# Designing a minibinder against a Rhodococcus DUF732 domain-containing protein

The target is a DUF732 domain-containing protein from Rhodococcus.

Target sequence: MPSGFPGPTEPANVDARGQAFLDELKTKGVTVAGNGEIAISTANYICAAKRQGVPNDQISTFVTANVGSEAAASGAEITAEQAGATAQTYIDAASAKYCS

Starting binder sequence: RRLSRRELIYAIIRLFRILIKARRNGDGDRFEEAVRQLMEYTDDEELRYMLEQIIELYKKGEDIRTIIQALNRLLIYLL

A model of the two together, with the target as the first chain:
């Protein structure tokens, strides 16, 4: 592990499963910013949390917060309901295309 | 006065909302204060170091998405 926390400079190289995850989000009508770096980071968390047996409600809470933060960073304002619906789409897409 | 691992995870999740509000309101002190407050509830030196680095990224004016990625890594670390 590098000395110090890895900074913002670790570029996300989108591998095949990362691209499949992003494509699934696009198929479901979800638009992500940039190269999808945050979305893939969220998918990594979803998979790790599922493997550790984290309760689904906790996963949903985190992903909702993450989705809302990404939207705000892109200049969009979405409701908690919109963020929650998008979060469920993330979780389903990650489970189907990324976590396996 | 220490938070459990589960309580630490929920505290970090709340930091996402605080980050967005601090950036939108121009009140940069609120995010830093929240992170420093969380540091007081753990003796995990690695976690404290990671939180300190997040403060440094925030104070440098790093892209908010970079800070979000760093917060995601904290959550993975605590799993």

All structures and outcomes here are computed predictions, not measurements.

## Design 1: Q69E+L79M

With Q69E+L79M, binding is expected to decrease relative to the parent sequence, here the starting binder. Neither has a reliable placement on the target, so contacts cannot explain what the added charge in helix 4 or the new C-terminal methionine does.

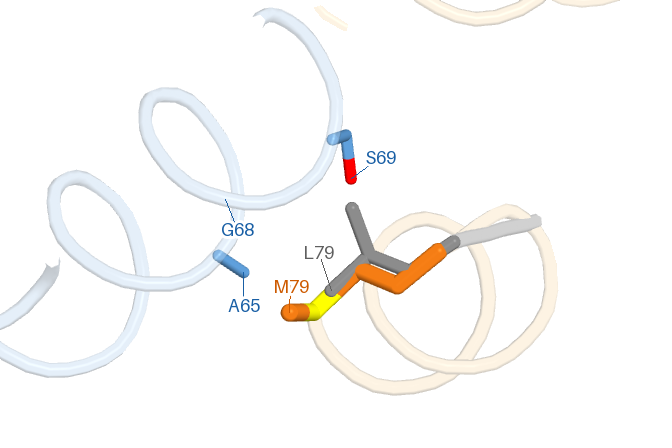
L79M near target Ala65, Gly68 and Ser69, with the old binder overlaid on the new pose, the old side chain gray, the new one orange and target residues blue. These views use one predicted model apiece and draw its polar contacts as dashes; some don't hold up in repeat predictions, and the text doesn't count them.

## Design 2: F16V+Y49M

After F16V+Y49M, the binder shows a predicted loss in affinity. Binder helices 1 and 3 each give up an aromatic ring, but the binding mode remains too uncertain to say why that matters.

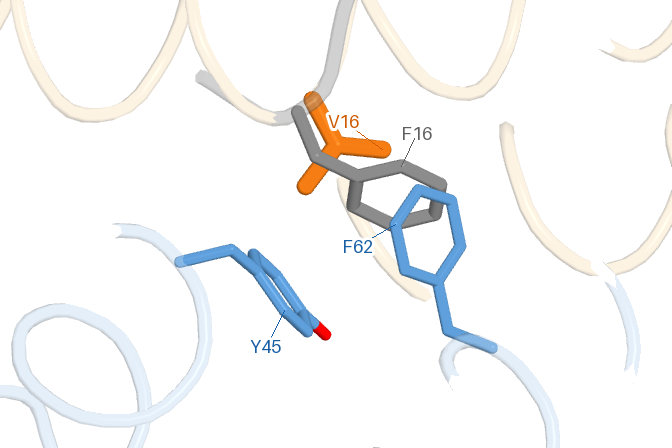
F16V near target Tyr45 and Phe62, with the old binder overlaid on the new pose.

## Design 3: L75Y

Modelled binding after L75Y is worse than that of the parent sequence. Binder helix 4 takes on a larger, more polar side chain, with no dependable contacts to interpret.

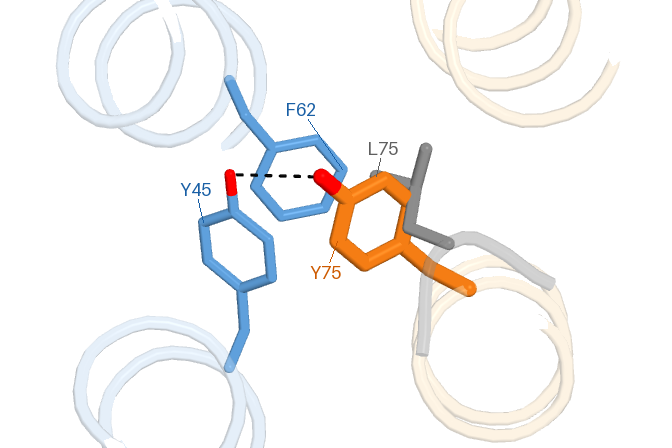
L75Y beside target Tyr45 and Phe62.

## Design 4: I20Q+L79Y

Let's talk about I20Q+L79Y. It is predicted to hurt binding. Polar groups enter binder helix 1 and the C-terminus, and the placement stays unresolved.

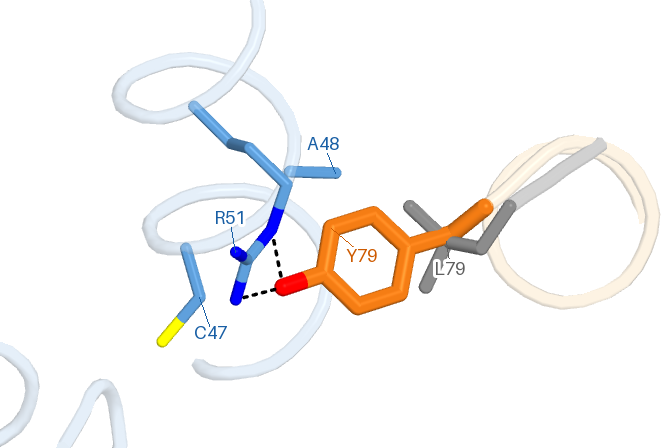
L79Y near target Cys47, Ala48 and Arg51, with the old binder overlaid on the new pose.

## Design 5: I9L+L79F

Once I9L+L79F is in place, binding is expected to fall. Both substitutions, in binder helix 1 and at the tail, preserve hydrophobicity, but no trustworthy complex emerges to explain the decline.

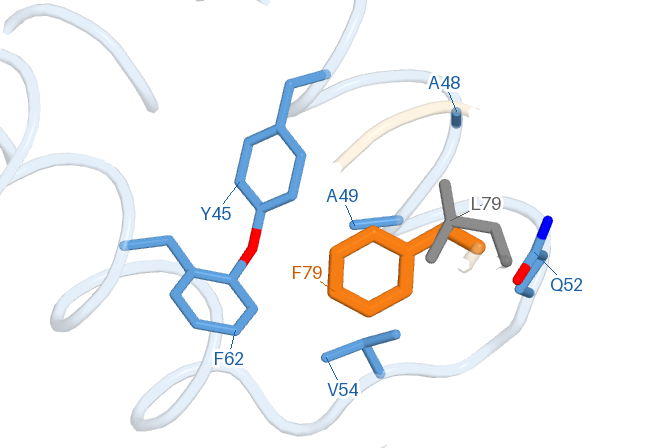
L79F among target Tyr45, Ala48, Ala49 and Phe62.

## Design 6: L75F+I76N

L75F+I76N brings a computed loss in affinity. An aromatic ring and a polar amide replace neighboring aliphatic residues in binder helix 4. The pose is still uncertain, and their effects cannot be separated.

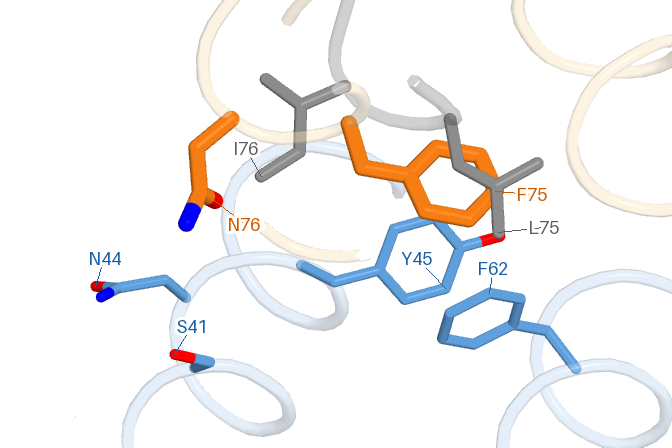
L75F+I76N with target Ser41, Asn44, Tyr45 and Phe62.

## Design 7: A70Q

Predicted binding after A70Q is about on par with the parent sequence. The longer, polar side chain in binder helix 4 does not settle the pose, and the starting binder remains the parent.

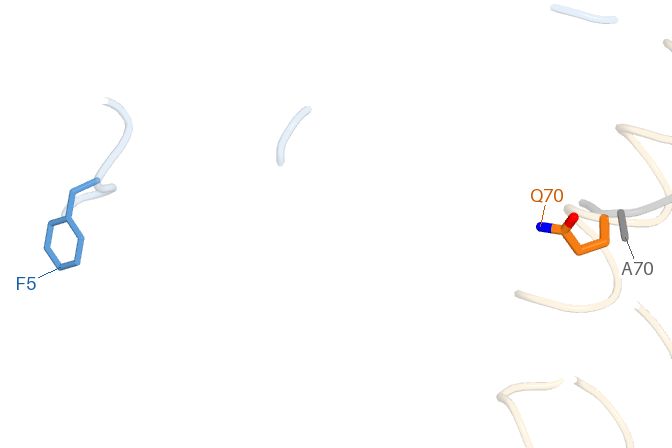
A70Q near target Phe5.

## Design 8: L57E+L75M

Consider L57E+L75M. It is predicted to help binding greatly, and a well-defined complex appears. Binder Met75 lies against target Tyr45 and Phe62, while Glu57, in binder helix 3, makes no consistent target contact.

Flexible methionine may fit these rings better than leucine or the rigid aromatics tried earlier. Glu57 could still help indirectly, so neither substitution gets sole credit. Both carry forward into the new parent sequence.

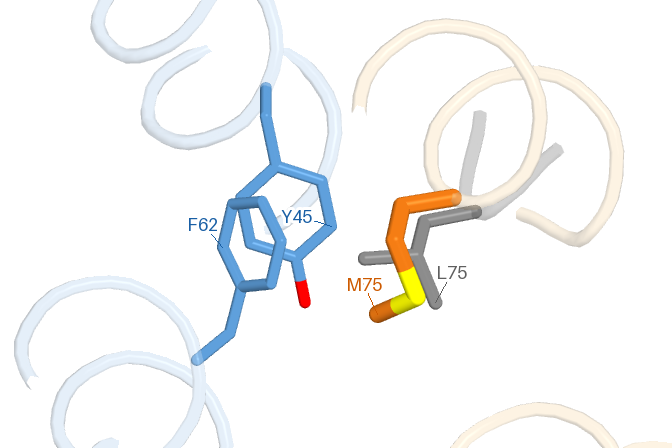
L75M beside target Tyr45 and Phe62.

## Design 9: Q69H

With Q69H, binding is expected to increase greatly. In binder helix 4, Gln69 touches only target Ile38, whereas His69 reaches Glu37 too. Elsewhere, binder Tyr10 gains contact with target Thr61, and binder Asn72 gains a hydrogen bond to target Thr42 and contact with Phe62.

The flat, polar imidazole plausibly suits this mix of hydrophobic and acidic neighbors and helps seat the whole binder. This design becomes the parent sequence.

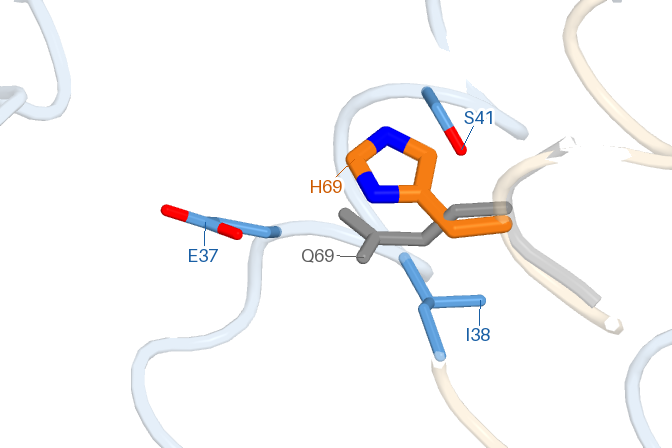
Q69H beside target Glu37, Ile38 and Ser41.

## Design 10: N72G+L79E

After N72G+L79E, the binder shows a large predicted loss in affinity, and its pose becomes unreliable. In the parent, binder Asn72 hydrogen-bonds to target Ser41, Thr42 and Asn66 and touches Phe62, while binder Leu79 covers target Tyr45, Ala48 and Ala49.

Glycine removes the amide and may loosen helix 4, and glutamate brings charge to a hydrophobic patch. Either could be responsible.

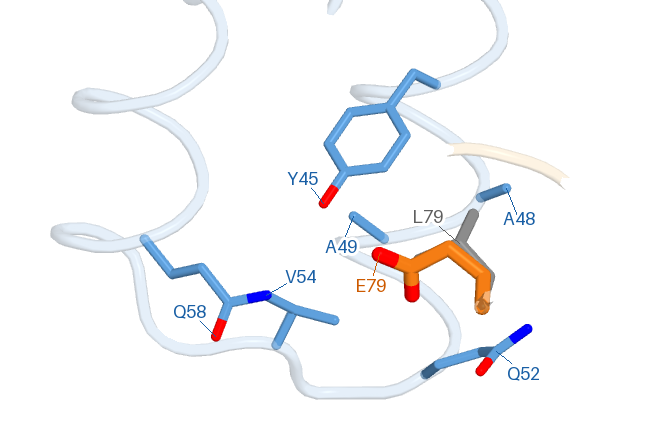
L79E near target Tyr45, Ala48 and Ala49, with the variant overlaid on the earlier design's pose.

## Design 11: I68T

Modelled binding after I68T is far worse than that of the parent sequence. Thr68, in binder helix 4, keeps isoleucine's contacts with target Ile38 and Ser69 and adds a hydrogen bond to that serine. Binder Ile64 also gains target Ala72.

However, binder Phe16 loses target Ser69, and binder Asn72 loses its bond to target Thr42. The new hydroxyl apparently cannot compensate for reduced hydrophobic bulk.

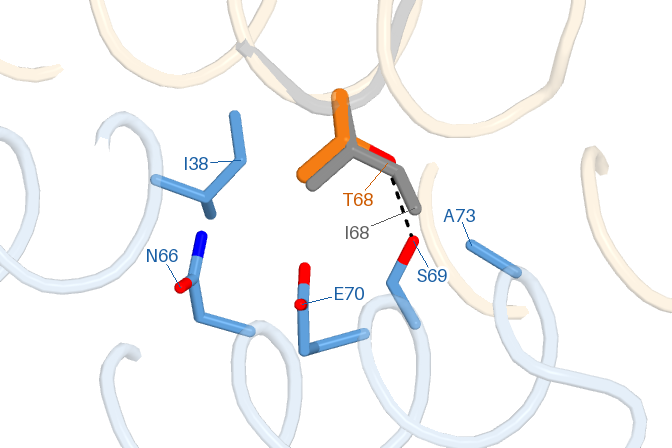
I68T among target Ile38, Asn66 and Ser69.

## Design 12: Y10F+F16L

Take Y10F+F16L, both in binder helix 1. It is predicted to hurt binding badly. Tyr10 rests on target Gln58 and Thr61, but Phe10 holds no stable contact, suggesting that the hydroxyl suits these polar neighbors.

Leu16 keeps target Phe62, Ala65 and Ser69 but loses Asn66, which the larger ring reaches. Binder Ile76 picks up target Asn44, evidently too little to offset the losses.

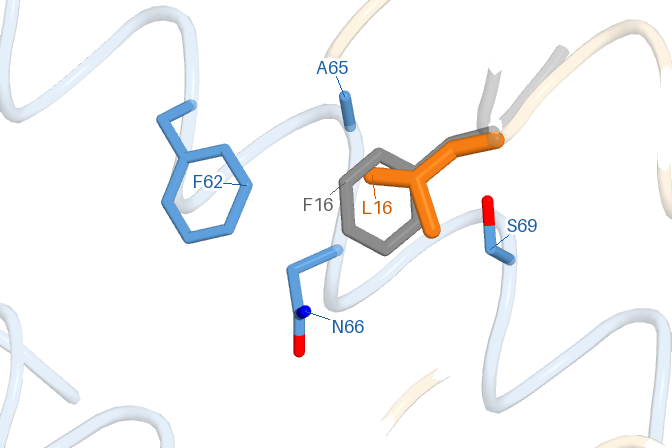
F16L beside target Phe62, Ala65, Asn66 and Ser69.

## Design 13: I20P+R65Y

Once I20P+R65Y is introduced, binding is expected to decrease. Binder Pro20 retains contact with target Ser69 and Ala72, though proline may strain helix 1.

In binder helix 4, Tyr65 keeps arginine's contacts with target Ile38 and Ala73, adds Ala33 and Glu70, and shifts a backbone hydrogen bond from Ala73 to Ser74. Binder Asn72 loses target Phe62. Broader contact at one position does not guarantee a better design.

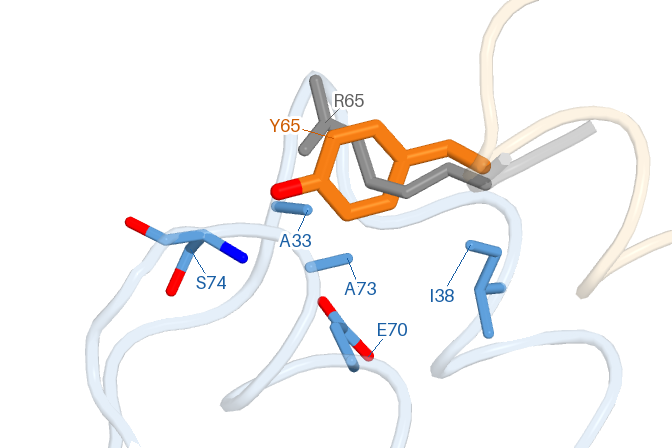
R65Y among target Ala33, Ile38, Glu70, Ala73 and Ser74.

## Design 14: R6S+L79I

R6S+L79I gives a steep predicted loss in affinity. In binder helix 1, Arg6 hydrogen-bonds to target Gln58, which short Ser6 does not reach. Binder Ile79 keeps target Tyr45, Ala48 and Ala49 and adds Val54, and binder Ile76 gains target Asn44.

Meanwhile, binder Tyr10 loses target Gln58, binder Ile68 loses target Ile38, and binder Arg65 loses its bond to the target's Ala73 backbone. Such scattered losses suggest that the binder shifts, though either substitution could be the cause.

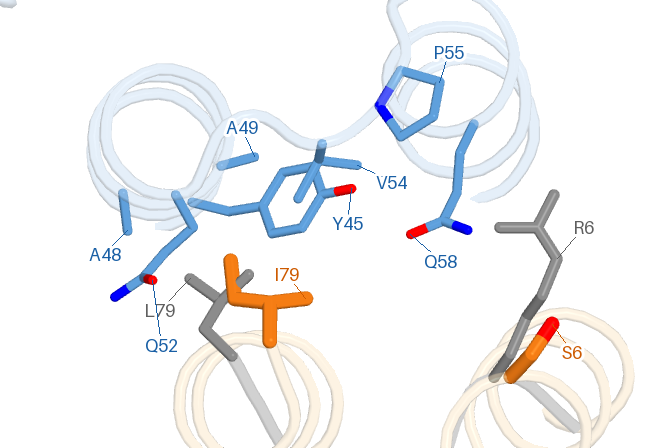
R6S+L79I with target Tyr45, Ala48, Ala49, Val54 and Gln58.

## Design 15: F16L+I20L

Computed binding after F16L+I20L is much worse than that of the parent sequence. Binder Leu16 keeps target Phe62 and Ala65 but drops Asn66 and Ser69. Binder Leu20 keeps target Ser69 but drops Ala72.

Binder Tyr10 also loses target Thr61, while binder Ile76 gains target Asn44. The leucines seem to fit the target helix less snugly, so shape probably matters as well as hydrophobicity.

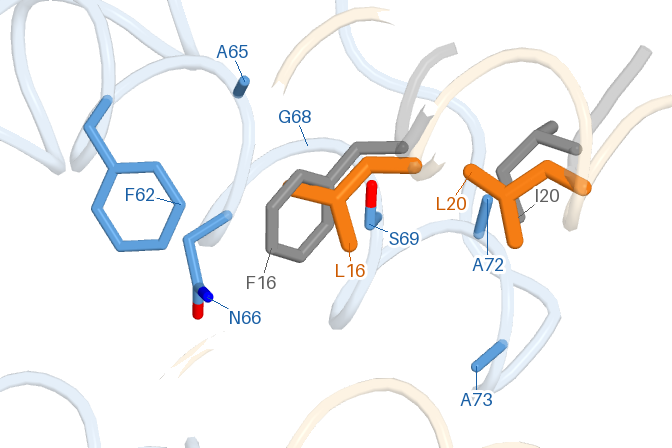
F16L+I20L along target Phe62, Ala65, Asn66, Ser69 and Ala72.

## Design 16: I20L+I64W

Now for I20L+I64W. It is predicted to hurt binding severely. Binder Leu20 loses target Ser69 and only grazes Ala72. In binder helix 4, Trp64 contacts just target Ala73, as isoleucine does.

The backbone of binder Phe16 gains a hydrogen bond to target Ser69, but their packing is lost. So are binder Tyr10's contact with target Thr61 and binder Arg65's bond to target Ala73. Leucine's shape or tryptophan's bulk may be disturbing the fit.

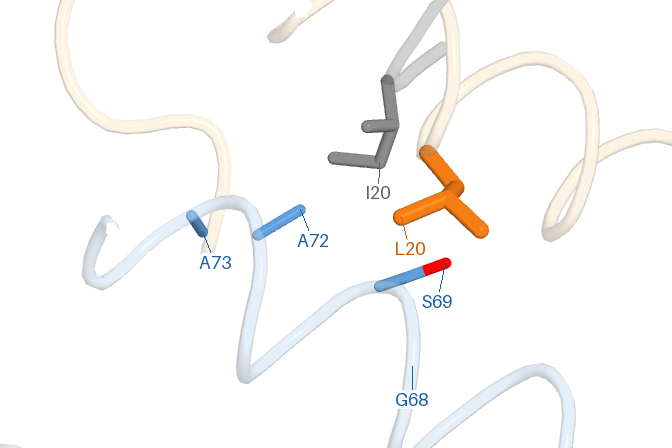
I20L near target Gly68, Ser69, Ala72 and Ala73.

## Design 17: Y10W+R65I

With Y10W+R65I, binding is expected to drop sharply, and the binder no longer has a credible placement. Tryptophan may be too bulky where binder Tyr10 meets target Gln58 and Thr61. Isoleucine could pack near target Ile38 and Ala73, but its side chain cannot supply binder Arg65's hydrogen bond. The two effects cannot be separated.

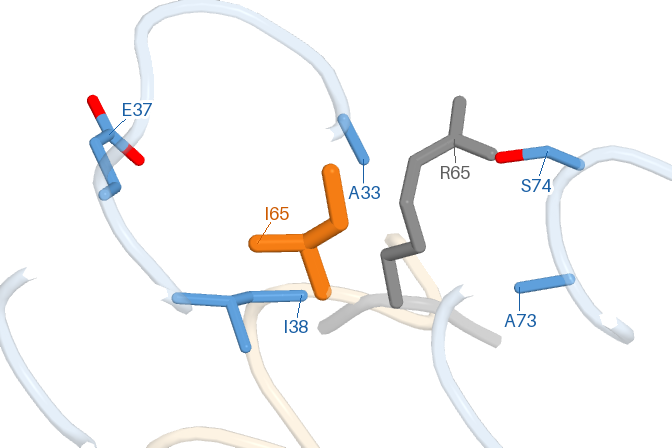
R65I near target Ile38, Ala73 and Ser74.

## Design 18: I20V+I76F

After I20V+I76F, the binder shows a predicted gain in affinity, and both substitutions are kept. Binder Val20, beta-branched like isoleucine, preserves contact with target Ser69 and Ala72. In binder helix 4, Phe76 extends isoleucine's contact with target Tyr45 to include Asn44. Binder Phe16 loses target Ser69.

The ring may cover this surface better, but it is not tested apart from I20V. Touching Asn44 is not sufficient, since designs 12, 14 and 15 do that too.

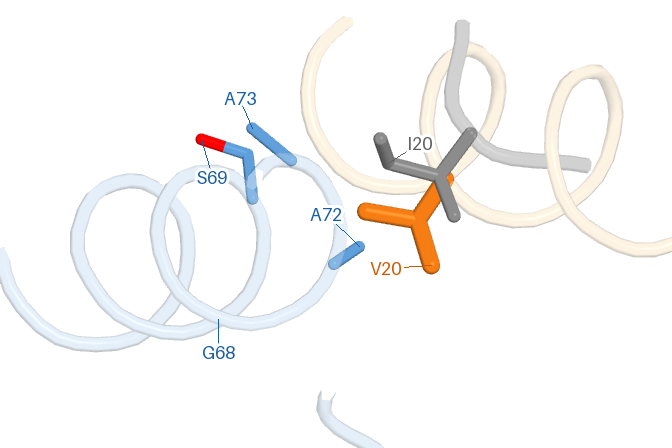
I20V beside target Gly68, Ser69, Ala72 and Ala73.

## What this target wants from a binder

Design 18 is the best overall, carrying I20V+L57E+Q69H+L75M+I76F. It has a confidently modelled interface and far better predicted binding than the start.

Final binder sequence: RRLSRRELIYAIIRLFRILVKARRNGDGDRFEEAVRQLMEYTDDEELRYMLEQIIEEYKKGEDIRTIIHALNRLMFYLL

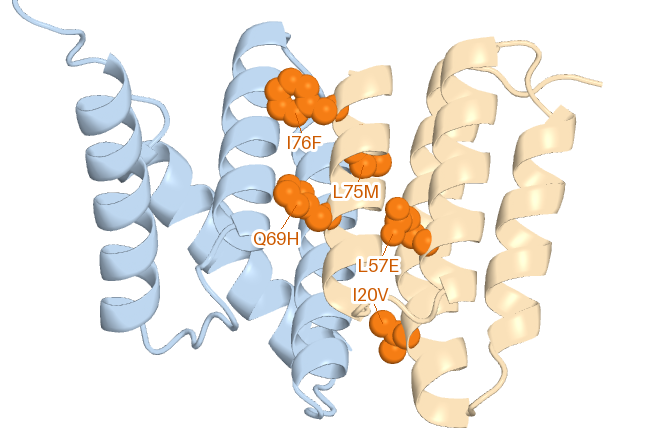
The final complex, with the target pale blue, the binder pale orange and side chains that differ from the start as orange spheres.

The predictions favor two binder helices lying against a largely helical target surface. On helix 4 and the tail, they favor hydrophobic residues around target Tyr45: flexible Met75, which also meets target Phe62, aromatic Phe76 and aliphatic Leu79. Binder Asn72 supplies a compact amide for target Ser41, Thr42 and Asn66. Target Ile38 is covered by binder Ile68, His69 and Arg65, and that arginine also hydrogen-bonds to target Ala73 and Ser74. The firmest evidence, from single substitutions, favors histidine over glutamine at 69 and isoleucine over threonine at 68.

On helix 1, the predictions favor Tyr10 against target Gln58 and Thr61, Phe16 against target Phe62, Ala65 and Asn66, and a beta-branched hydrophobic residue at 20 against target Ser69 and Ala72. Binder Ile9 and Ile13 add packing, Arg23 hydrogen-bonds to the target backbone, and Arg24 forms a salt bridge with target Glu77.

The predictions argue against a polar residue at binder position 68. More tentatively, because these come in pairs, they disfavor removing Asn72 or Arg6, replacing Tyr10 or Arg65, leucine at 16 or 20, proline at 20, tryptophan at 64 and charge at 79.